# Nanobody side-chain chemistry against PM0457

The site on PM0457, a UPF0231 protein from *Pasteurella multocida*, posed a mixed chemical problem. Its strands carried aromatic and aliphatic side chains beside loops rich in acids, so a binder had to cover nonpolar surface while leaving polar groups paired or exposed to water. All structures and binding outcomes here were computed predictions, not observations.

Target sequence: MDFQFTSHLGSIMAKCSMGHEAIANWFNSEVRSDSAKIQTVLQQLQTGKTQQDITLIGTEYSVFINQEEVMVRANNLMLEHDQPLEDDFHYYDEESIAFCGTDDFIHFLQSALAFIQS

Starting nanobody: QVQLQESGGGLVQAGGSLRLSCAASGRLLSILRIGWYRQAPGKEREFVATIKYLGDTKYADSVKGRFTISRDNAKNTVYLQMNSLKPEDTAVYYCAALVIELGKRRGRFRGRRYWGQGTQVTVSS

Computed backbone of the complex, before any changes:
Amino acid sequence: MDFQFTSHLGSIMAKCSMGHEAIANWFNSEVRSDSAKIQTVLQQLQTGKTQQDITLIGTEYSVFINQEEVMVRANNLMLEHDQPLEDDFHYYDEESIAFCGTDDFIHFLQSALAFIQS
Amino acid sequence: QVQLQESGGGLVQAGGSLRLSCAASGRLLSILRIGWYRQAPGKEREFVATIKYLGDTKYADSVKGRFTISRDNAKNTVYLQMNSLKPEDTAVYYCAALVIELGKRRGRFRGRRYWGQGTQVTVSS
């Protein structure tokens, strides 16, 4: 996963490589320049020899973490529950869900923190 | 890939209780929701209950107040507690999961439903 941080109108913005756009969308809507939030999440991940999964529920995007992978998804995906029983074939936008390795997600957050503090 | 294994079916008297279990394995983060469906002889398969990853539940009207769906994330298992059972509840009960799969092209994802093999519940009068 490749990523870039920039300043835009006095605030941090992230861009992620193709297939990882939802990670950037989560960051831009739920995190931005909130370094305390980043530090809290990093503490959970870096002290986590725990077998417990981590869930970060946001207003628009949520993050789901186990030992191996991170999934970011838009909260509106939960509304598909009302779909008919018979049709198992659905498409989702690449901006609505993304997966990455847990180590990649840690590196992303560390880089965001470094950018904020520079 | 996700695999579902049901257990807990059997024969029970009307008014009795039974708990079904659905153990999930494989790529568990990809499961958006998991639930129960049932099919009685000569009838179409019908929705019973579902639980989303975040805990939101939905029930068919015919089972509301009698059935409770729950999830144990530590065991990756979903339960269906069935109370006040009626002969009309006799059916094969199927566990099903809606799973997000990575698309092969342009970063698209798709949802696919995976099914267990079913467990028989028989309610005698």

Numbering is sequential along each chain, with no antibody scheme. Every change was made in the nanobody, and each candidate was compared with the parent sequence, the best design up to that point.

## Leu32Tyr and Arg113Ile

This candidate put tyrosine in place of Leu32, which lay against target Arg73, and isoleucine in place of Arg113, which formed a salt bridge with target Asp88. It showed essentially unchanged predicted binding and was not kept. Tyr32 also reached target Leu79, while Ile113 only grazed the acidic loop. Added packing may have offset the lost charge pair.

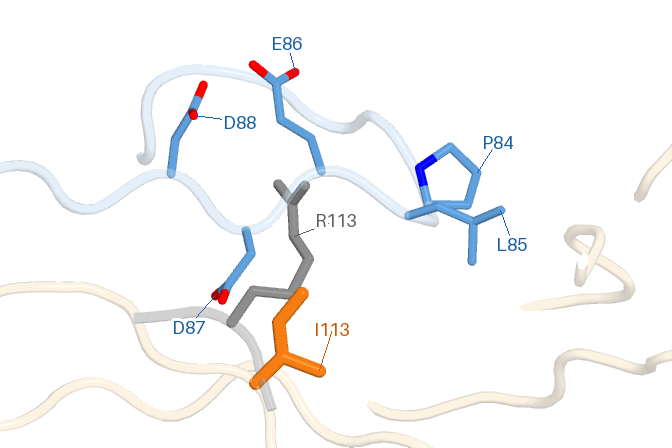
Isoleucine (orange) in place of Arg113 (gray), with target Glu86, Asp87 and Asp88 (blue). In every panel, a dashed line is a polar contact in that particular model; the text counts only contacts that most of the models share.

## Lys52Ser and Gly107Lys

Serine came in place of Lys52, which hydrogen-bonded to the target's Met78 backbone, and lysine in place of Gly107, which skimmed target Glu94. Modelled binding appeared unchanged, and the parent sequence stayed. The pose shifted, and a backbone hydrogen bond from Lys107 to Glu94 perhaps compensated for the one lost.

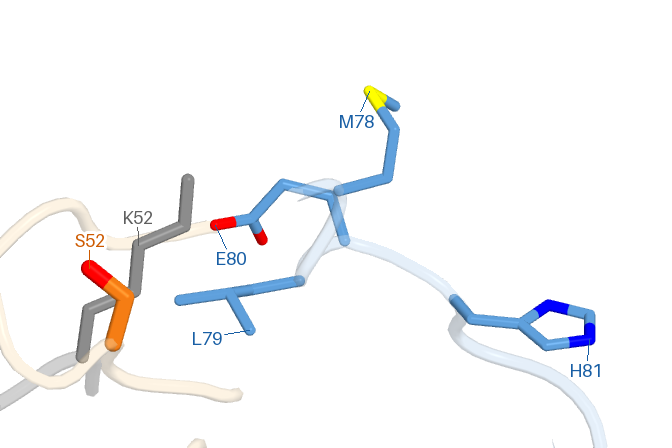
Serine in place of Lys52, with target Met78, Leu79 and Glu80.

## Gly107Tyr, Phe109Tyr and Gly111Asp

CDR3 received tyrosine in place of both Gly107 and Phe109, and aspartate in place of Gly111. Gly107 had made little contact, Phe109 covered target Tyr92, Ile97 and Phe99, and Gly111 paired backbones with target His90. The predicted result was an improvement in binding, and this became the parent sequence.

Tyr107 reached target Met18, and Tyr109 preserved the earlier contacts. Asp111 kept the backbone pairing and added hydrogen bonds to target His81 and Tyr92. A carboxylate suits such donors and plausibly anchored the loop, although no change was tested alone.

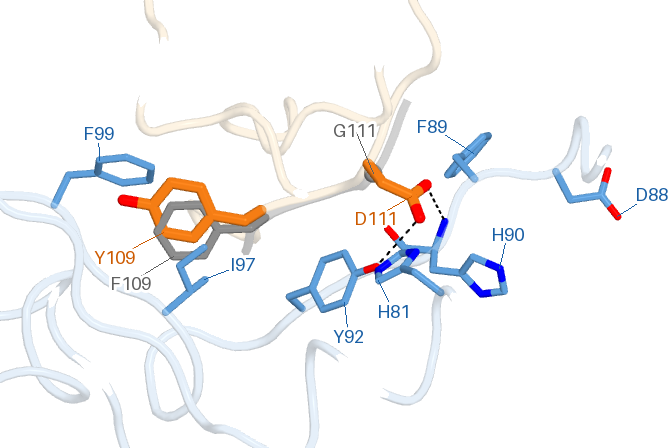
Tyrosine in place of Phe109 and aspartate in place of Gly111, with target His81, His90 and Tyr92.

## Tyr53Ile, Lys58Arg and Arg108Tyr

The changes were isoleucine in place of Tyr53, arginine in place of Lys58 and tyrosine in place of Arg108. The originals met target Phe64, Asp82 (faintly) and Tyr91, respectively. The candidate showed poorer predicted binding and was dropped. Ile53 and Tyr108 kept those partners in a shifted pose, while Arg58 found no stable one. The contacts did not single out a cause.

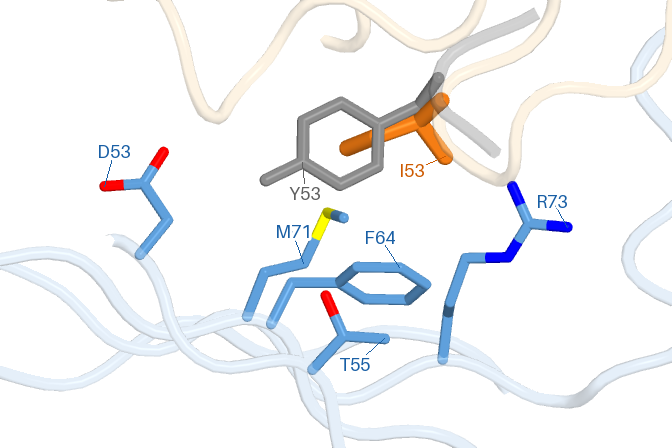
Isoleucine in place of Tyr53, with target Phe64 and Met71.

## Lys58Met, Tyr107His and Tyr109Ile

Methionine went in place of Lys58, near target Asp82; histidine in place of Tyr107, on target Met18; and isoleucine in place of Tyr109, on target Tyr92, Ile97 and Phe99. Computed binding seemed unchanged, so nothing carried forward. Met58 found target Pro84, possibly balancing the looser contact of His107 and the loss of Phe99 by Ile109.

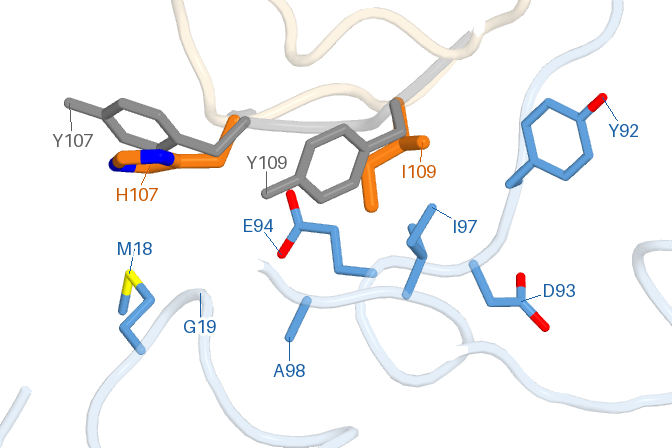
Isoleucine in place of Tyr109 and histidine in place of Tyr107, with target Met18, Tyr92 and Ile97.

## Leu29Ser, Tyr53Phe and Arg113Tyr

This candidate had serine in place of Leu29, which nestled among target Phe64, Asn66, Glu69 and Val70. It also had phenylalanine in place of Tyr53, on Phe64, and tyrosine in place of Arg113, bonded to the target's Glu86 backbone. The expected result was a loss of binding, and the parent sequence stood. In a different pose, both new rings found packing partners, but Ser29 retained only Phe64 of its four. Losing leucine's nonpolar bulk may have unseated CDR1.

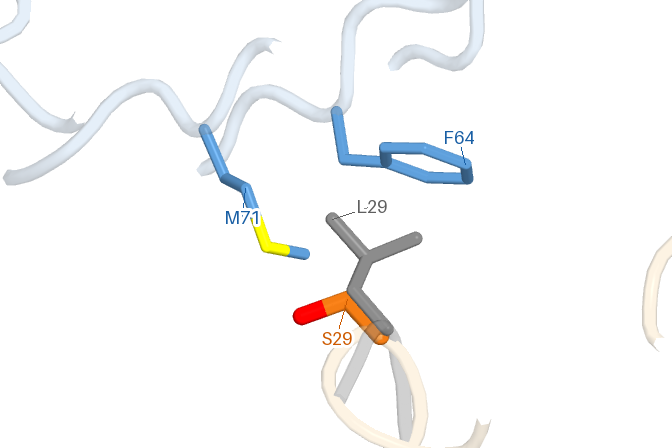
Serine in place of Leu29, with target Phe64 and Met71 and the old binder superposed on the new pose.

## Arg27Asn, Arg33His and Asp111Asn

Asparagine came in place of both Arg27 and Asp111, and histidine in place of Arg33. Arg27 had paired with target Glu69, and the other two had hydrogen-bonded to target His81. The candidate showed far poorer predicted binding and was discarded. It could not be placed reliably, so new contacts were unknown. Disturbing three polar anchors together was a plausible cause.

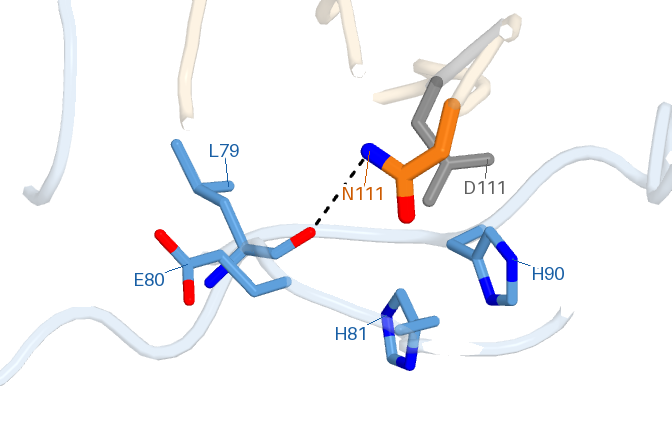
Asparagine in place of Asp111, with target His81 and His90 and the old binder superposed on the new pose.

## Arg108Lys and Arg113Tyr

Lysine went in place of Arg108, which rested on target Tyr91, and tyrosine in place of Arg113, bonded to the target's Glu86 backbone. Modelled binding appeared slightly improved, and both changes entered the parent sequence. Lys108 kept Tyr91, while Tyr113 brushed target Gln83 and Pro84. The benefit may have been indirect, since binder Lys58 regained a salt bridge with target Asp82.

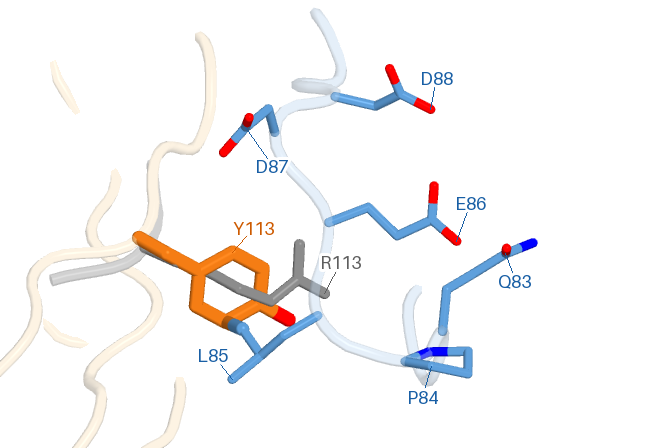
Tyrosine in place of Arg113, with target Gln83, Pro84 and Glu86.

## Lys108Tyr and Tyr109Phe

This candidate put tyrosine in place of Lys108, on target Tyr91, and phenylalanine in place of Tyr109, on target Ile97 and Phe99. The predicted result was a loss of binding, and neither was kept. Both positions retained their partners, leaving the decline largely unexplained, though binder Ile100 lost contact with Phe99.

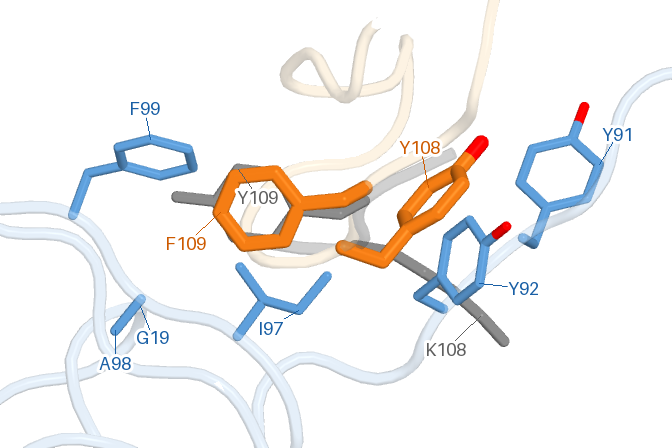
Phenylalanine in place of Tyr109 and tyrosine in place of Lys108, with target Tyr91, Ile97 and Phe99.

## Tyr53Val, Lys58Asn and Tyr109Phe

Valine came in place of Tyr53, on target Phe64; asparagine in place of Lys58, paired with target Asp82; and phenylalanine in place of Tyr109, on target Ile97 and Phe99. The candidate showed much poorer computed binding and was dropped. No dependable pose emerged. Valine may have been too short to cover Phe64, but its effect was not isolated.

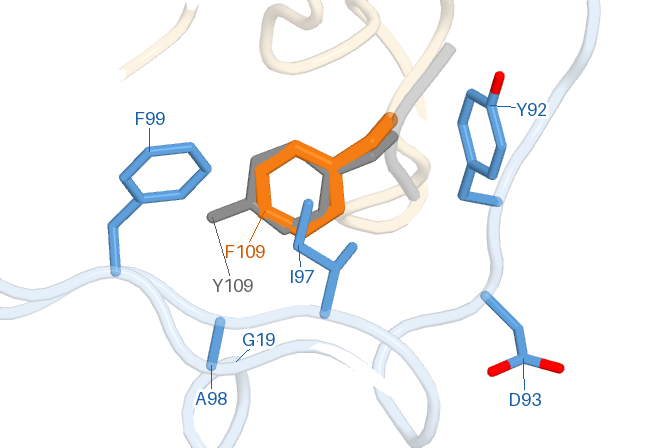
Phenylalanine in place of Tyr109, with target Tyr92, Ile97 and Phe99.

## Arg33Thr, Leu98Tyr and Tyr113Trp

The changes were threonine in place of Arg33, tyrosine in place of Leu98 and tryptophan in place of Tyr113. Arg33 had bonded to the target's His81 backbone, and the others had skimmed the same loop. Predicted binding appeared reduced, and the parent sequence remained. Both new rings gained contacts, but Thr33 lost the bond and binder Ile100 left target Ile97 and Phe99. Packing on the loop may have come at the strand's expense.

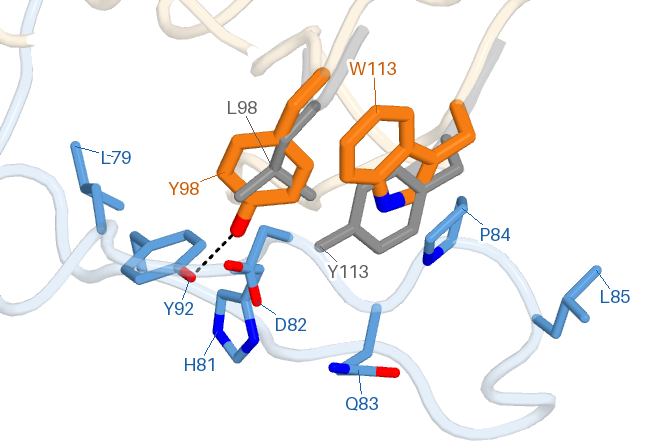
Tryptophan in place of Tyr113 and tyrosine in place of Leu98, with target His81, Pro84 and Tyr92.

## Arg27Tyr, Leu29Tyr and Arg110Val

Tyrosine went in place of both Arg27 and Leu29, which engaged target Glu69 and the Phe64 patch, and valine in place of Arg110, which lay across target Phe89 and Tyr91. The expected result was a large loss of binding, and the candidate was discarded. With no trustworthy pose, crowding in CDR1 and a lost salt bridge remained only possibilities.

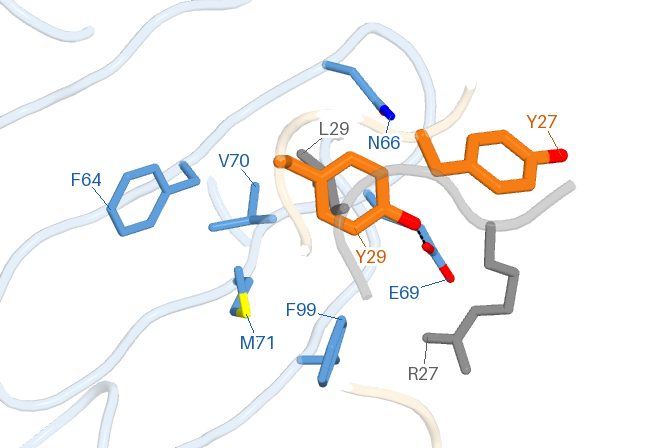
Tyrosine in place of Leu29 and Arg27, with target Phe64, Glu69 and Phe99.

## Arg27Met and Lys58Arg

This candidate had methionine in place of Arg27 and arginine in place of Lys58, the salt-bridge partners of target Glu69 and Asp82. It showed poorer predicted binding and was not kept. Met27 still touched Glu69 but offered no charge, and Arg58 scarcely reached Asp82. Lost charge pairing probably contributed.

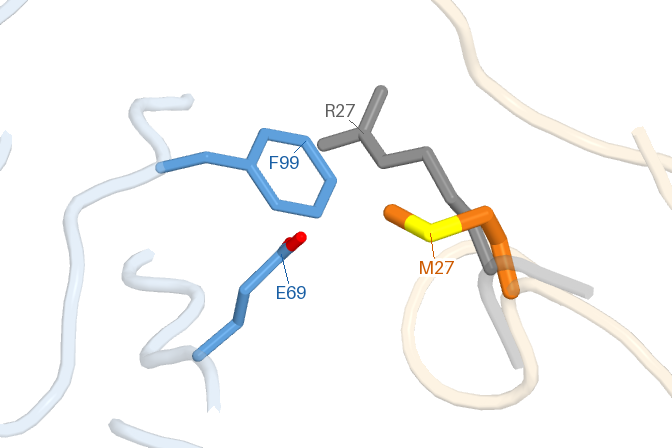
Methionine in place of Arg27, with target Glu69 and Phe99.

## Arg33Tyr and Lys52Tyr

Tyrosine came in place of both Arg33, bonded to the target's His81 backbone, and Lys52, which grazed target Leu79. Modelled binding seemed reduced, and the parent sequence stayed. Both rings met Leu79, Tyr33 kept the bond, and Tyr52 added one to target Asp82. Removing two positive charges beside an acidic loop may have outweighed these gains.

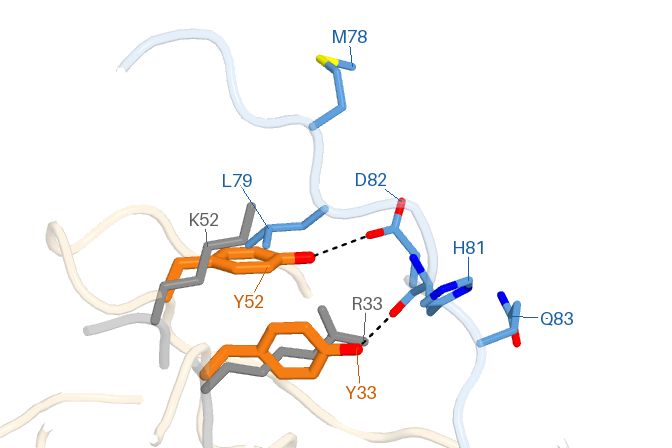
Tyrosine in place of Arg33 and Lys52, with target Leu79, His81 and Asp82.

## Tyr53Phe and Lys58Asn

Phenylalanine went in place of Tyr53, on target Phe64, and asparagine in place of Lys58, paired with target Asp82. The predicted result was an improvement in binding, and this became the parent sequence. Phe53 covered target Met71 as well as Phe64, while Asn58 gave up the salt bridge. A ring without a hydroxyl may have suited this nonpolar patch, an advantage perhaps masked earlier by the accompanying Ser29.

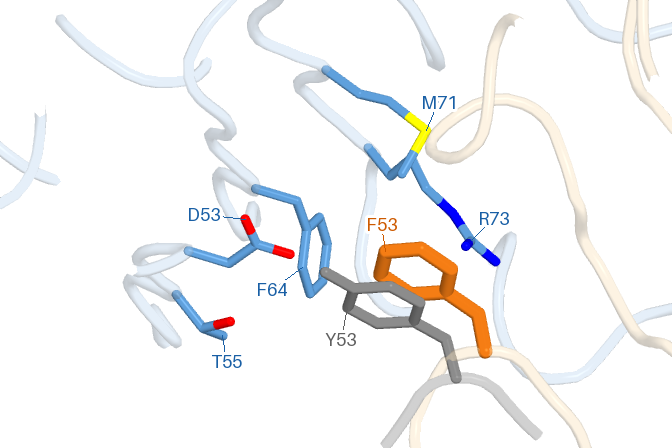
Phenylalanine in place of Tyr53, with target Phe64 and Met71.

## Lys52Asn and Asn58Lys

This candidate put asparagine in place of Lys52 and lysine in place of Asn58, which lightly touched target Glu80 and Asp82. It showed essentially unchanged predicted binding and was not adopted. Asn52 met target Met78 and Lys58 restored the Asp82 salt bridge, but binder Phe53 lost target Met71. That bridge therefore seemed dispensable.

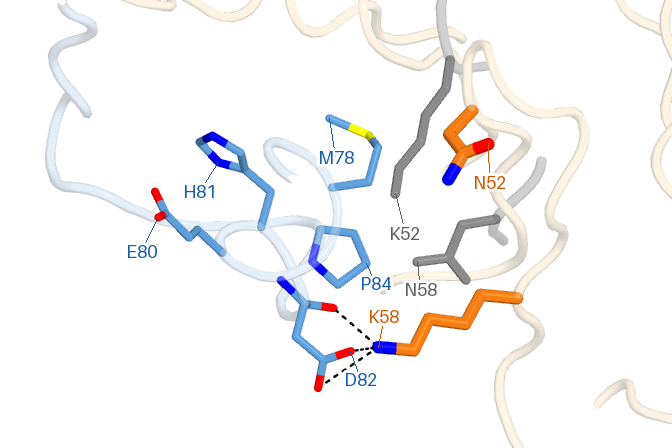
Asparagine in place of Lys52 and lysine in place of Asn58, with target Met78, Glu80 and Asp82.

## The resulting design and what the predictions favored

The best design carried Phe53, Asn58, Tyr107, Lys108, Tyr109, Asp111 and Tyr113. Its predicted binding was far better than the starting nanobody's, with moderate confidence in the modelled interface.

Final sequence: QVQLQESGGGLVQAGGSLRLSCAASGRLLSILRIGWYRQAPGKEREFVATIKFLGDTNYADSVKGRFTISRDNAKNTVYLQMNSLKPEDTAVYYCAALVIELGKRRYKYRDRYYWGQGTQVTVSS

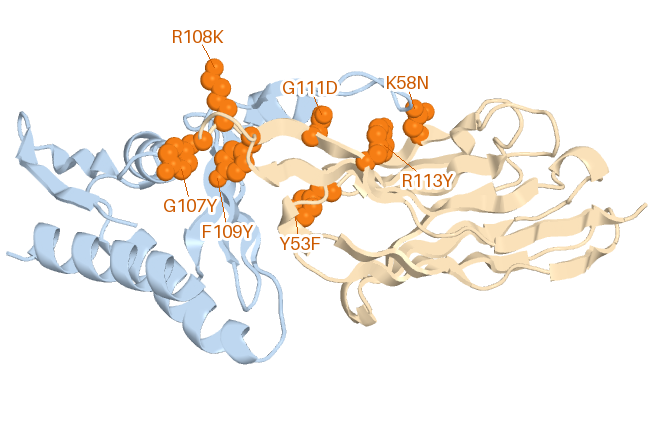
The final complex, with the target pale blue, the binder pale orange and changed side chains as orange spheres.

The predictions favored nonpolar cover for the target's strands: binder Leu29 and an aromatic residue at 53, preferably phenylalanine, over target Phe64 and Met71, and binder Ile100 and Tyr109 over target Ile97 and Phe99. In CDR3, they favored backbone pairing with target His90 and Tyr92, supported by an aspartate at 111 bonded to target His81 and Tyr92. They also favored keeping binder Arg27 opposite target Glu69 and binder Arg33 beside the acidic loop, while positions 52, 58 and 113 accepted several kinds of side chain.

Every candidate that replaced Arg27, Leu29 or Arg33, put a branched aliphatic residue at 53, put tyrosine at 108 or returned 109 to phenylalanine had poorer predicted binding. Those changes always came with others, so each was a reason for caution rather than an isolated cause.